# An antibody against a helix and its neighbouring loop

An aspartate juts from a helix, its negative charge set beside an arginine and one turn from a lysine. It belongs to our target, a nucleotidyltransferase family protein from Rickettsieae. The binder is an antibody Fv with a heavy chain (HC) and a light chain (LC). Every structure and binding outcome here is computed rather than measured.

Target sequence: MKVNISHHGLSKEQLNILRNILLPFSKQIESVGLFGSRATGSYRPNSDIDIVIYGSLDEKTLDRIFTLLNDSNLPVKVDVQSYDLITYPPLKEHIDANMLLLFTHDQFEEKLL

Starting antibody: VH: QVQLVQSGAEVKKPGASVKVSCKAFGYDFTIFAMHWVRQAPGQGLEWVGWIKPIAGVTNYAQKFQGRVTMTRDTSISTAYMELSRLRSDDTAVYYCARFLPPEDEKAIWGQGTMVTVSS VL: DIQMTQSPSSVSASVGDRVTIACRASESIYRSLNWYQQRPGKAPQLLIYAASFLESGVPSRFSGSGSGTDFTLTINSLQPEDFATYYCQQSRYGPYTFGGGTKLEIK

Predicted starting complex, target first:
């Protein structure tokens, strides 16, 4: 049985764009998740994409990833966080409680097939 | 090599329209937005808008809403900007640009297209 | 649209001088600010992205700082090729507006 409903409202094409933009940074990424309205199911079609990256990103790399994602073919704004760089406890608590895993480091290579 | 090549200079009368083309070479045109920026003689840079190639989604500066249309043809890696109801203060060089490239590449600007609007 | 205010509009300086150019956004753009150099008759060239990171090939005498609404570009020990016009641009929220520019002229 196949589940047809996306809990986060992102299409396969949108997920592929996200993966392709992040692929050059994959050595510094352990996993990527969603937070915010797309993680809780309260999103609208034009809602931001709020992603959290787990791994070893520094501020320089995070700022570059943010710019690339928002200059990409994704049709809505993208907010990007590095989990280890978050200092605001309510945000970290929200992510811990609600994060939806999108893909892991190993799954970057699956789309190349 | 990565480059953006724009169509040639245009001379138009007030009230006419102009369509500028921007062809991309050496990279995958569909990955990033194509931006349009103009510069009137002796003036600063003015962001006109962007188009995202796959879905054709656009975003225009408020000043140009209703007069600018950005399109693309992904089969020939070409973006277009059309500006209608031209007035003399639309006289400018119009640039296309890929603002921020992936790692190991640089931001790329087209050579510019001079559009002159005069009676 | 986010308003980007650059100051000064022009500055005269000598080779070897230090110059600081300011850029202010009408609302927070976090660190999403770019700096461009434009020489006469040429397309602009990216110098700095994300407020403080140098584009590949840009000399280390260029530096950027700031976050939120207030940003600066600093050029240490000016060289002859640095006399040009400099623009800031925010890239946080579309439309991606530019500052008015700062013309750096030889004294």
């Amino acid at each position: 049985m196949k589940v047809n409903i996306s809990h986060h409202g992102l299409s396969k094409e949108q997920l592929n764009i996200l993966r392709n933009i992040l692929l050059p940074f994959s050595k510094q990424i352990e996993s990527v998740g969603l937070f915010g309205s797309r993680a809780t199911g309260s999103y609208r079609p034009n809602s931001d994409i709020d992603i959290v990256i787990y791994g070893s990103l520094d501020e320089k790399t995070l700022d570059r990833i943010f710019t690339l994602l928002n200059d990409s073919n994704l049709p809505v704004k993208v907010d990007v966080q590095s989990y280890d760089l978050i200092t605001y406890p309510p945000l970290k608590e929200h992510i811990d409680a609600n994060m939806l895993l999108l893909f892991t480091h190993d799954q970057f290579e699956e789309k190349l097939l | 090599q990565v480059q953006l090549v724009q169509s040639g200079a245009e001379v138009k009368k007030p009230g006419a329209s102009v369509k500028v083309s921007c062809k991309a070479f050496g990279y995958d045109f569909t990955i990033f937005a194509m931006h349009w920026v103009r510069q009137a003689p002796g003036q600063g840079l003015e962001w006109v808008g962007w188009i995202k190639p796959i879905a054709g989604v656009t975003n225009y500066a408020q000043k140009f809403q209703g007069r600018v249309t950005m399109t693309r043809d992904t089969s020939i890696s070409t973006a277009y900007m059309e500006l209608s109801r031209l007035r003399s203060d639309d006289t400018a060089v119009y640039y296309c640009a890929r603002f921020l490239p992936p790692e190991d590449e640089k931001a790329i600007w087209g050579q510019g297209t001079m559009v002159t609007v005069s009676s | 649209d986010i308003q980007m205010t650059q100051s000064p509009s022009s500055v005269s300086a000598s080779v070897g001088d230090r110059v600081t150019i300011a850029c202010r956004a009408s609302e927070s753009i976090y660190r999403s600010l770019n700096w461009y150099q434009q020489r006469p008759g040429k397309a602009p060239q990216l110098l700095i992205y994300a407020a403080s990171f140098l584009e590949s090939g840009v000399p280390s005498r260029f530096s950027g700082s700031g976050s939120g609404t207030d940003f600066t570009l600093t050029i240490n020990s000016l060289q002859p090729e640095d006399f040009a016009t400099y623009y800031c641009q925010q890239s946080r929220y579309g439309p991606y507006t530019f500052g008015g520019g700062t013309k750096l002229e030889i004294k």

Numbering runs sequentially along each chain, and residues without an HC or LC tag belong to the target. Each step makes one or two swaps in the best design so far.

## CDR-H3 and the light-chain loops

The starting antibody has no reliable modelled position, so its contacts are unknown. What does HC E103W, trading an acid for a bulky ring, mean for binding? Predicted binding falls. The pose stays uncertain and offers no explanation.

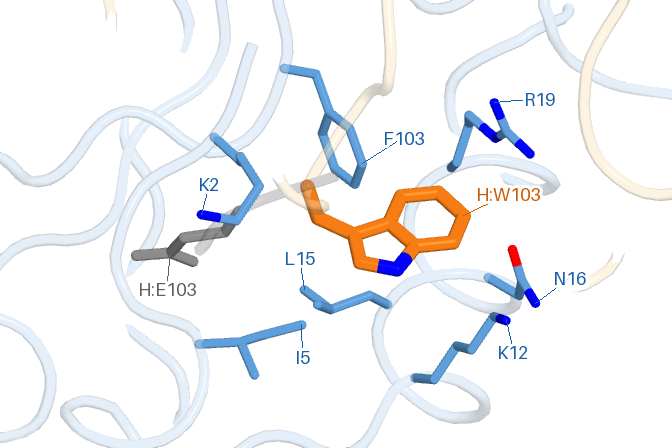
HC E103W is overlaid near target Lys12, Leu15 and Arg19, with the old side chain gray, the new one orange and target residues blue. Dashes in these pictures mark polar contacts in a single prediction; the text follows the consensus of the predictions, so the two can differ.

Is LC Y96A, which strips a ring from CDR-L3, expected to bind the target less well? Yes, weaker binding is predicted. Neither version docks clearly enough to show why.

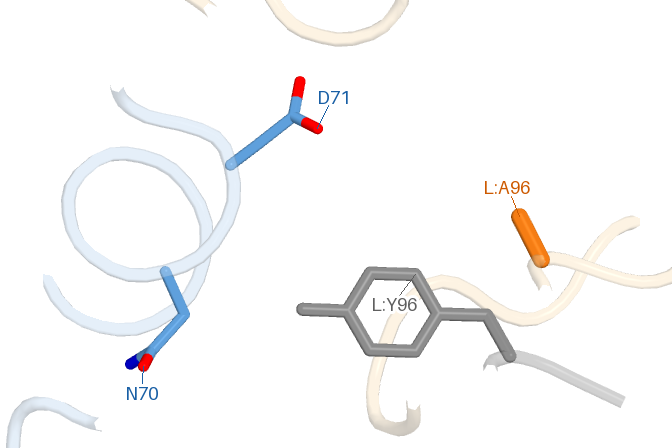
LC Y96A is shown with target Asn70 and Asp71.

Is LC F53Y, adding a hydroxyl in CDR-L2, expected to keep, gain or lose binding? It is expected to lose binding, again without trustworthy contacts to interpret.

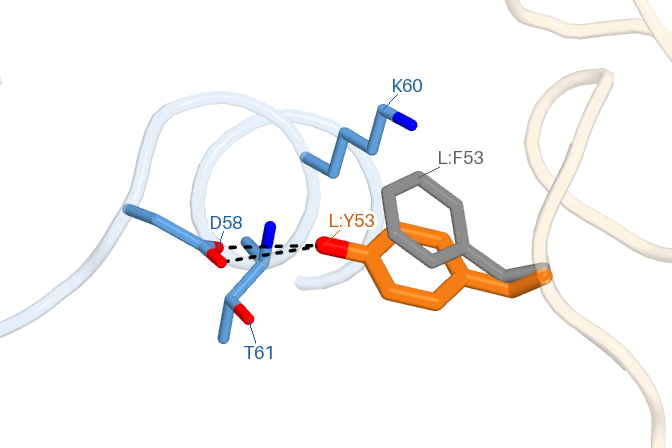
LC F53Y is overlaid near target Asp58, Lys60 and Thr61.

What does HC D104Y + LC Y30R, removing an acid and adding a base, do to binding? It enhances predicted binding, and both swaps carry forward. The antibody now settles into a pose where LC Arg30 rests against Asp63 and forms a salt bridge, while HC Tyr104 finds no consistent partner. Charge pairing is a plausible cause, though this step cannot separate the swaps.

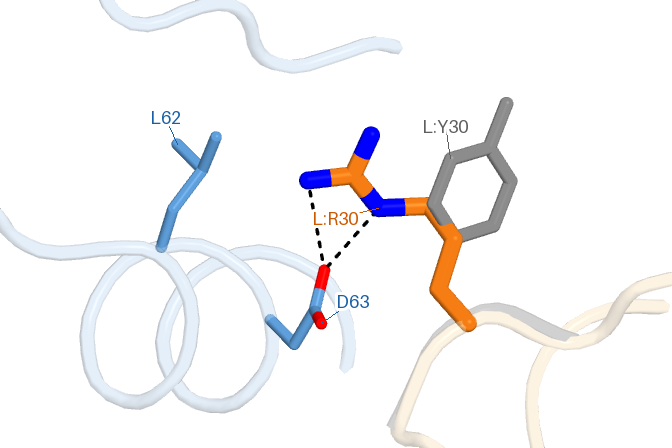
LC Y30R is overlaid near target Leu62 and Asp63.

## The light chain beside Asp63

LC Arg92 also pairs with Asp63, and it leans on Phe66. Would you expect LC R92T to destabilise the complex? Yes, the predicted loss is large. The pose becomes uncertain, perhaps because threonine has neither arginine's reach nor its charge.

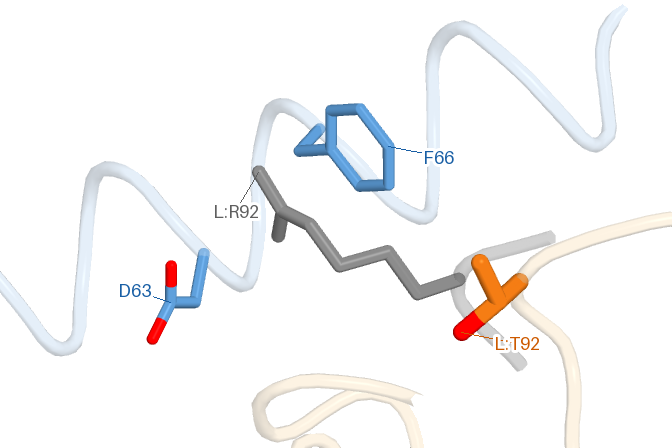
LC R92T is shown with target Asp63 and Phe66.

LC R30S replaces the other arginine bridging to Asp63. How does this variant compare with the best design so far? It is predicted to bind more weakly. No dependable pose remains, suggesting that a small neutral side chain cannot stand in for the charge pair.

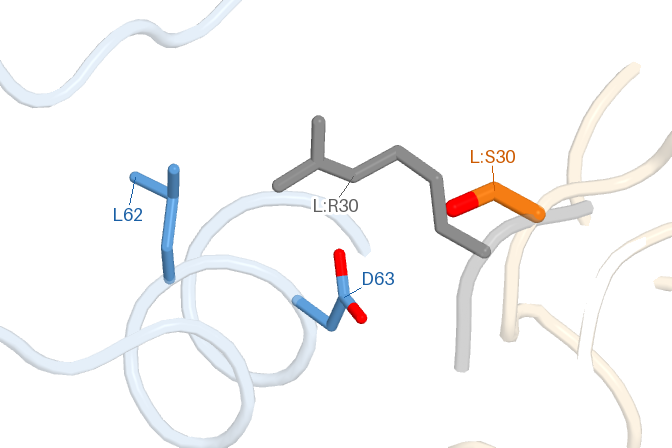
LC R30S is shown with target Leu62 and Asp63.

What follows from LC R92H, which puts a ring where arginine meets Asp63 and Phe66? Modelled binding is reduced. Histidine still touches Phe66, and LC Tyr93 picks up Lys77, but the salt bridge disappears. Packing alone apparently cannot replace it.

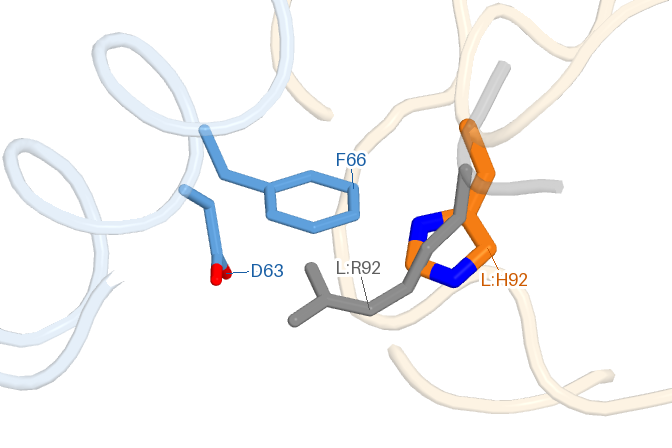
LC R92H is shown with target Asp63 and Phe66.

## Along the helix and into the loop

HC Glu103 forms a salt bridge with Arg64, while LC Ser52 only grazes Lys60. Is HC E103V + LC S52R expected to bind less well than the best design so far? Yes, much weaker binding is predicted, and the docking becomes unreliable. Deleting a charge pair could be responsible, as could placing arginine near a lysine.

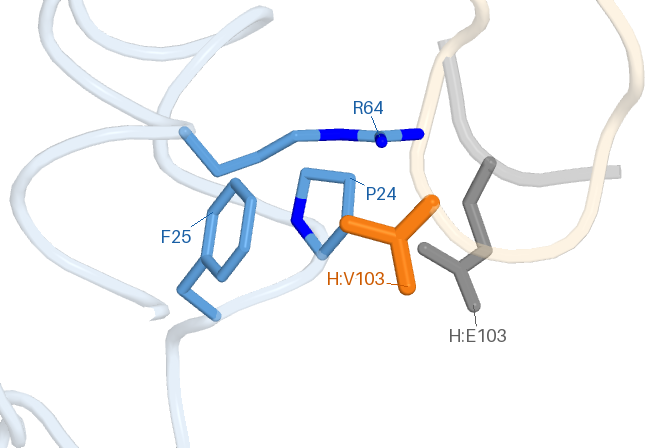
HC E103V is shown with target Pro24, Phe25 and Arg64.

LC Ser32 hydrogen-bonds to Thr67. Should LC S32R keep, gain or lose binding? It is expected to lose a great deal. With no clear pose the cause is uncertain, but arginine may be too large for this spot, even with Asp63 nearby.

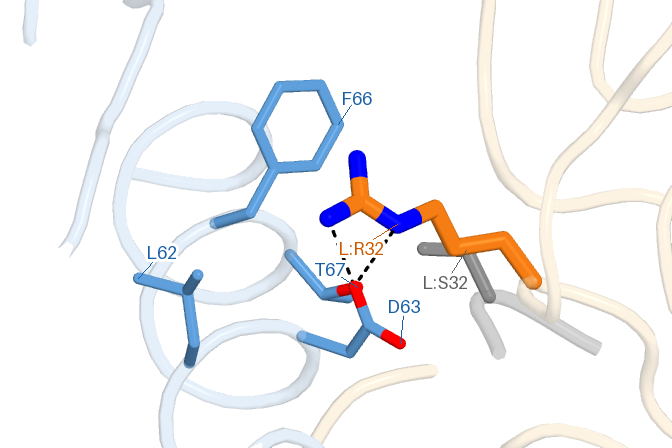
LC S32R is shown with target Asp63, Phe66 and Thr67.

HC Lys52 hydrogen-bonds to the backbone of Asn70, Ser72 and Leu74, and lies against Ser72 and Asn73. What does HC K52I do? It severely impairs predicted binding and leaves the antibody's placement unresolved. Backbone carbonyls exposed at the end of a helix welcome a positive hydrogen-bond donor, which probably explains why isoleucine is a poor substitute.

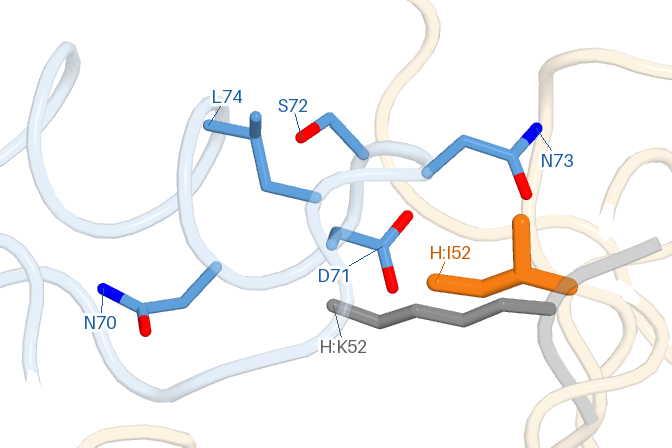
HC K52I is overlaid on the earlier pose beside target Asn70, Ser72, Asn73 and Leu74.

## Around Lys60

LC Arg31 lies against Lys60 and Asp63, with a backbone hydrogen bond to the latter. Would you expect LC R31T to destabilise the complex? No, the complex is predicted to be far more stable, and the swap stays.

Threonine keeps the backbone bond and adds a side-chain hydrogen bond to Asp63. Elsewhere, LC Ser52 bonds to Lys60, the HC Ile31 backbone bonds to Asn73, and HC Glu103 reaches Pro24. Removing a long positive side chain beside Lys60 may let the whole antibody sit more snugly.

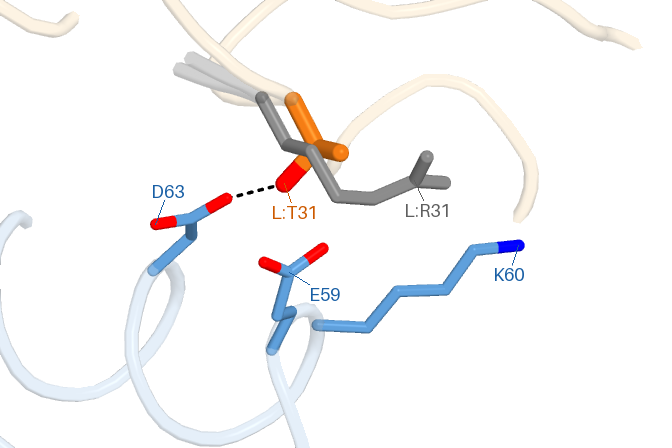
LC R31T is shown with target Glu59, Lys60 and Asp63.

Lys60 now has a hydrogen bond with LC Ser52 and rests against LC Phe53. How does LC S52W + LC F53E compare? Its predicted binding is about the same, so neither swap is kept. Both new residues touch Lys60, the glutamate through a salt bridge, and LC Arg30 gains a bridge to Glu59. These gains may merely offset the lost hydrogen bond and the cost of pulling charges out of water.

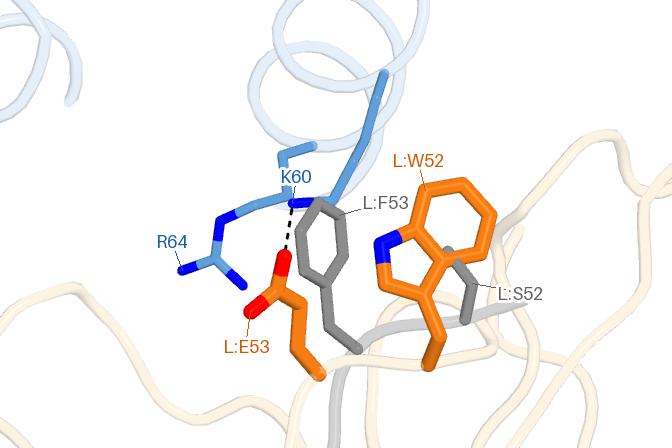
LC S52W + LC F53E is shown with target Lys60 and Arg64.

## Across both chains

HC Phe32 nestles among Ile21, Leu68, Asp71 and Ser72, while LC Arg30 pairs with Asp63. What is the consequence of HC F32Y + LC R30Y? Computed binding drops sharply.

HC Tyr32 retains only Ile21, and LC Tyr30 touches Asp63 without a salt bridge. HC Ile31 loses its bond to Asn73, and HC Glu103 leaves Pro24. The added hydroxyl may fit poorly and the missing charge probably hurts, but their shares are unknown.

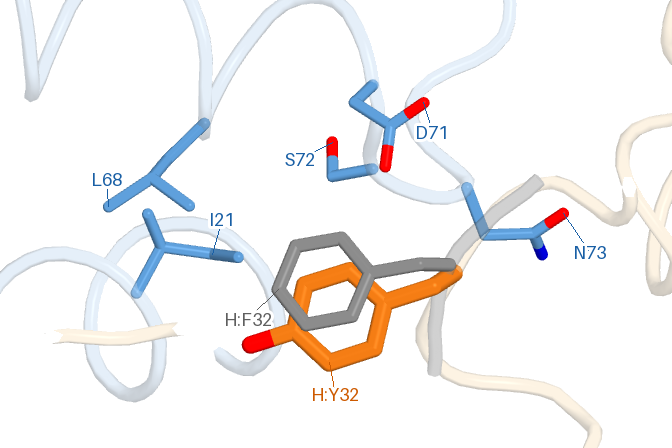
HC F32Y is shown with target Ile21, Leu68, Asp71 and Ser72.

LC Ser32 bonds to Thr67, and LC Arg92 engages Asp63 and Phe66. Would LC S32Q + LC R92W be expected to bind the target less well? Yes, that is the prediction.

Glutamine still bonds to Thr67, tryptophan covers Phe66, and both touch Asp63, but the salt bridge is gone. So are the backbone bonds from HC Ile31 to Asn73 and LC Thr31 to Asp63, along with HC Leu100's contact with Thr67. The extra bulk may nudge other residues out of place.

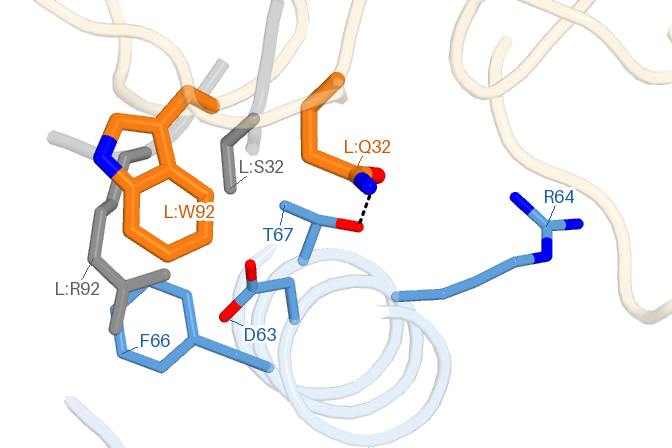
LC S32Q + LC R92W is shown with target Asp63, Phe66 and Thr67.

HC Phe99 has no lasting contact with the target, whereas LC Phe53 rests on Lys60. Is HC F99M + LC F53T expected to keep, gain or lose binding? It is expected to gain, and both swaps carry forward.

LC Thr53 hydrogen-bonds to Lys60, which now also touches LC Ala50, although LC Ser32 loses its bond to Thr67 and HC Glu103 leaves Pro24. A small polar partner may suit the lysine. HC Met99 makes no steady contact but could help by shaping its loop.

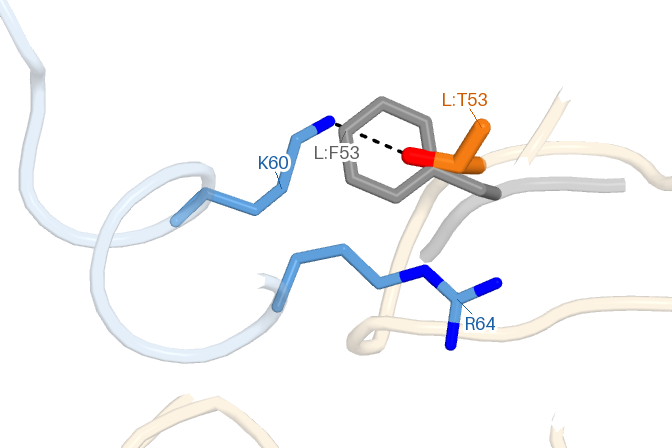
LC F53T is shown with target Lys60 and Arg64.

HC His35 hydrogen-bonds to Asp71. How does HC H35Q bind compared with the best design so far? It is predicted to bind far more weakly. Glutamine fails to hold Asp71, HC Leu100 lets go of it too, and HC Ile31 loses its bond to Asn73. New Asp71 contacts from HC Met99 and LC Tyr96 do not compensate, suggesting that histidine's rigid geometry matters.

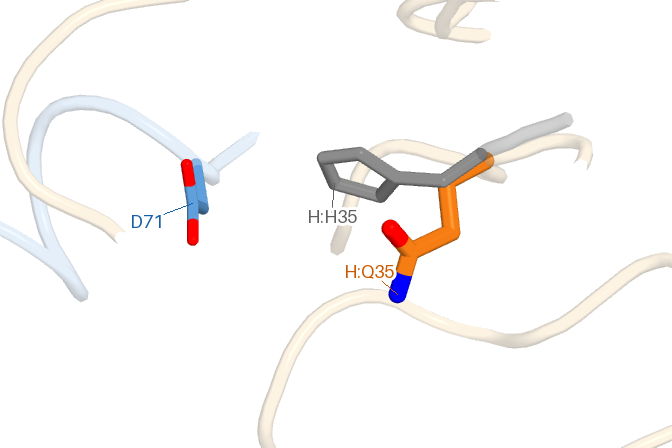
HC H35Q is shown with target Asp71.

## What the interface asks for

The best design overall carries HC F99M + HC D104Y + LC Y30R + LC R31T + LC F53T. It is predicted to bind far better than the start, with a confidently modelled interface in which HC Tyr104 now rests on Pro24.

Final antibody: VH: QVQLVQSGAEVKKPGASVKVSCKAFGYDFTIFAMHWVRQAPGQGLEWVGWIKPIAGVTNYAQKFQGRVTMTRDTSISTAYMELSRLRSDDTAVYYCARMLPPEYEKAIWGQGTMVTVSS VL: DIQMTQSPSSVSASVGDRVTIACRASESIRTSLNWYQQRPGKAPQLLIYAASTLESGVPSRFSGSGSGTDFTLTINSLQPEDFATYYCQQSRYGPYTFGGGTKLEIK

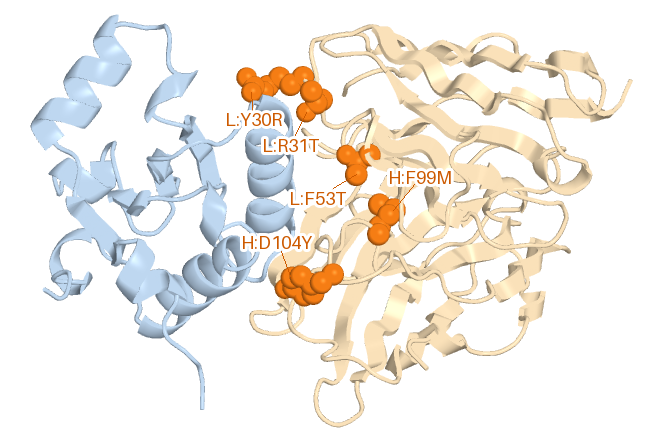
The final complex shows the target in pale blue and the antibody in pale orange, with side chains that differ from the start as orange spheres.

Around Asp63, the predictions favor long positive side chains at LC 30 and LC 92, with a short hydrogen-bonding threonine at LC 31. Near Lys60 they lean toward small polar residues such as LC Thr53, and opposite Arg64 toward the acid HC Glu103, though both readings rest largely on paired swaps.

Where the helix turns into the loop, they favor well-placed donors: HC Lys52 for the exposed backbone and HC His35 for Asp71. HC Phe32 supplies a nonpolar ring against Ile21 and Leu68.

The predictions discourage trading salt bridges for packing, enlarging LC Ser32 and replacing those heavy-chain donors. Above all, they favor careful placement of positive charge: arginine suits the positions where it can pair with Asp63, but is best avoided next door at LC 31 and LC 32.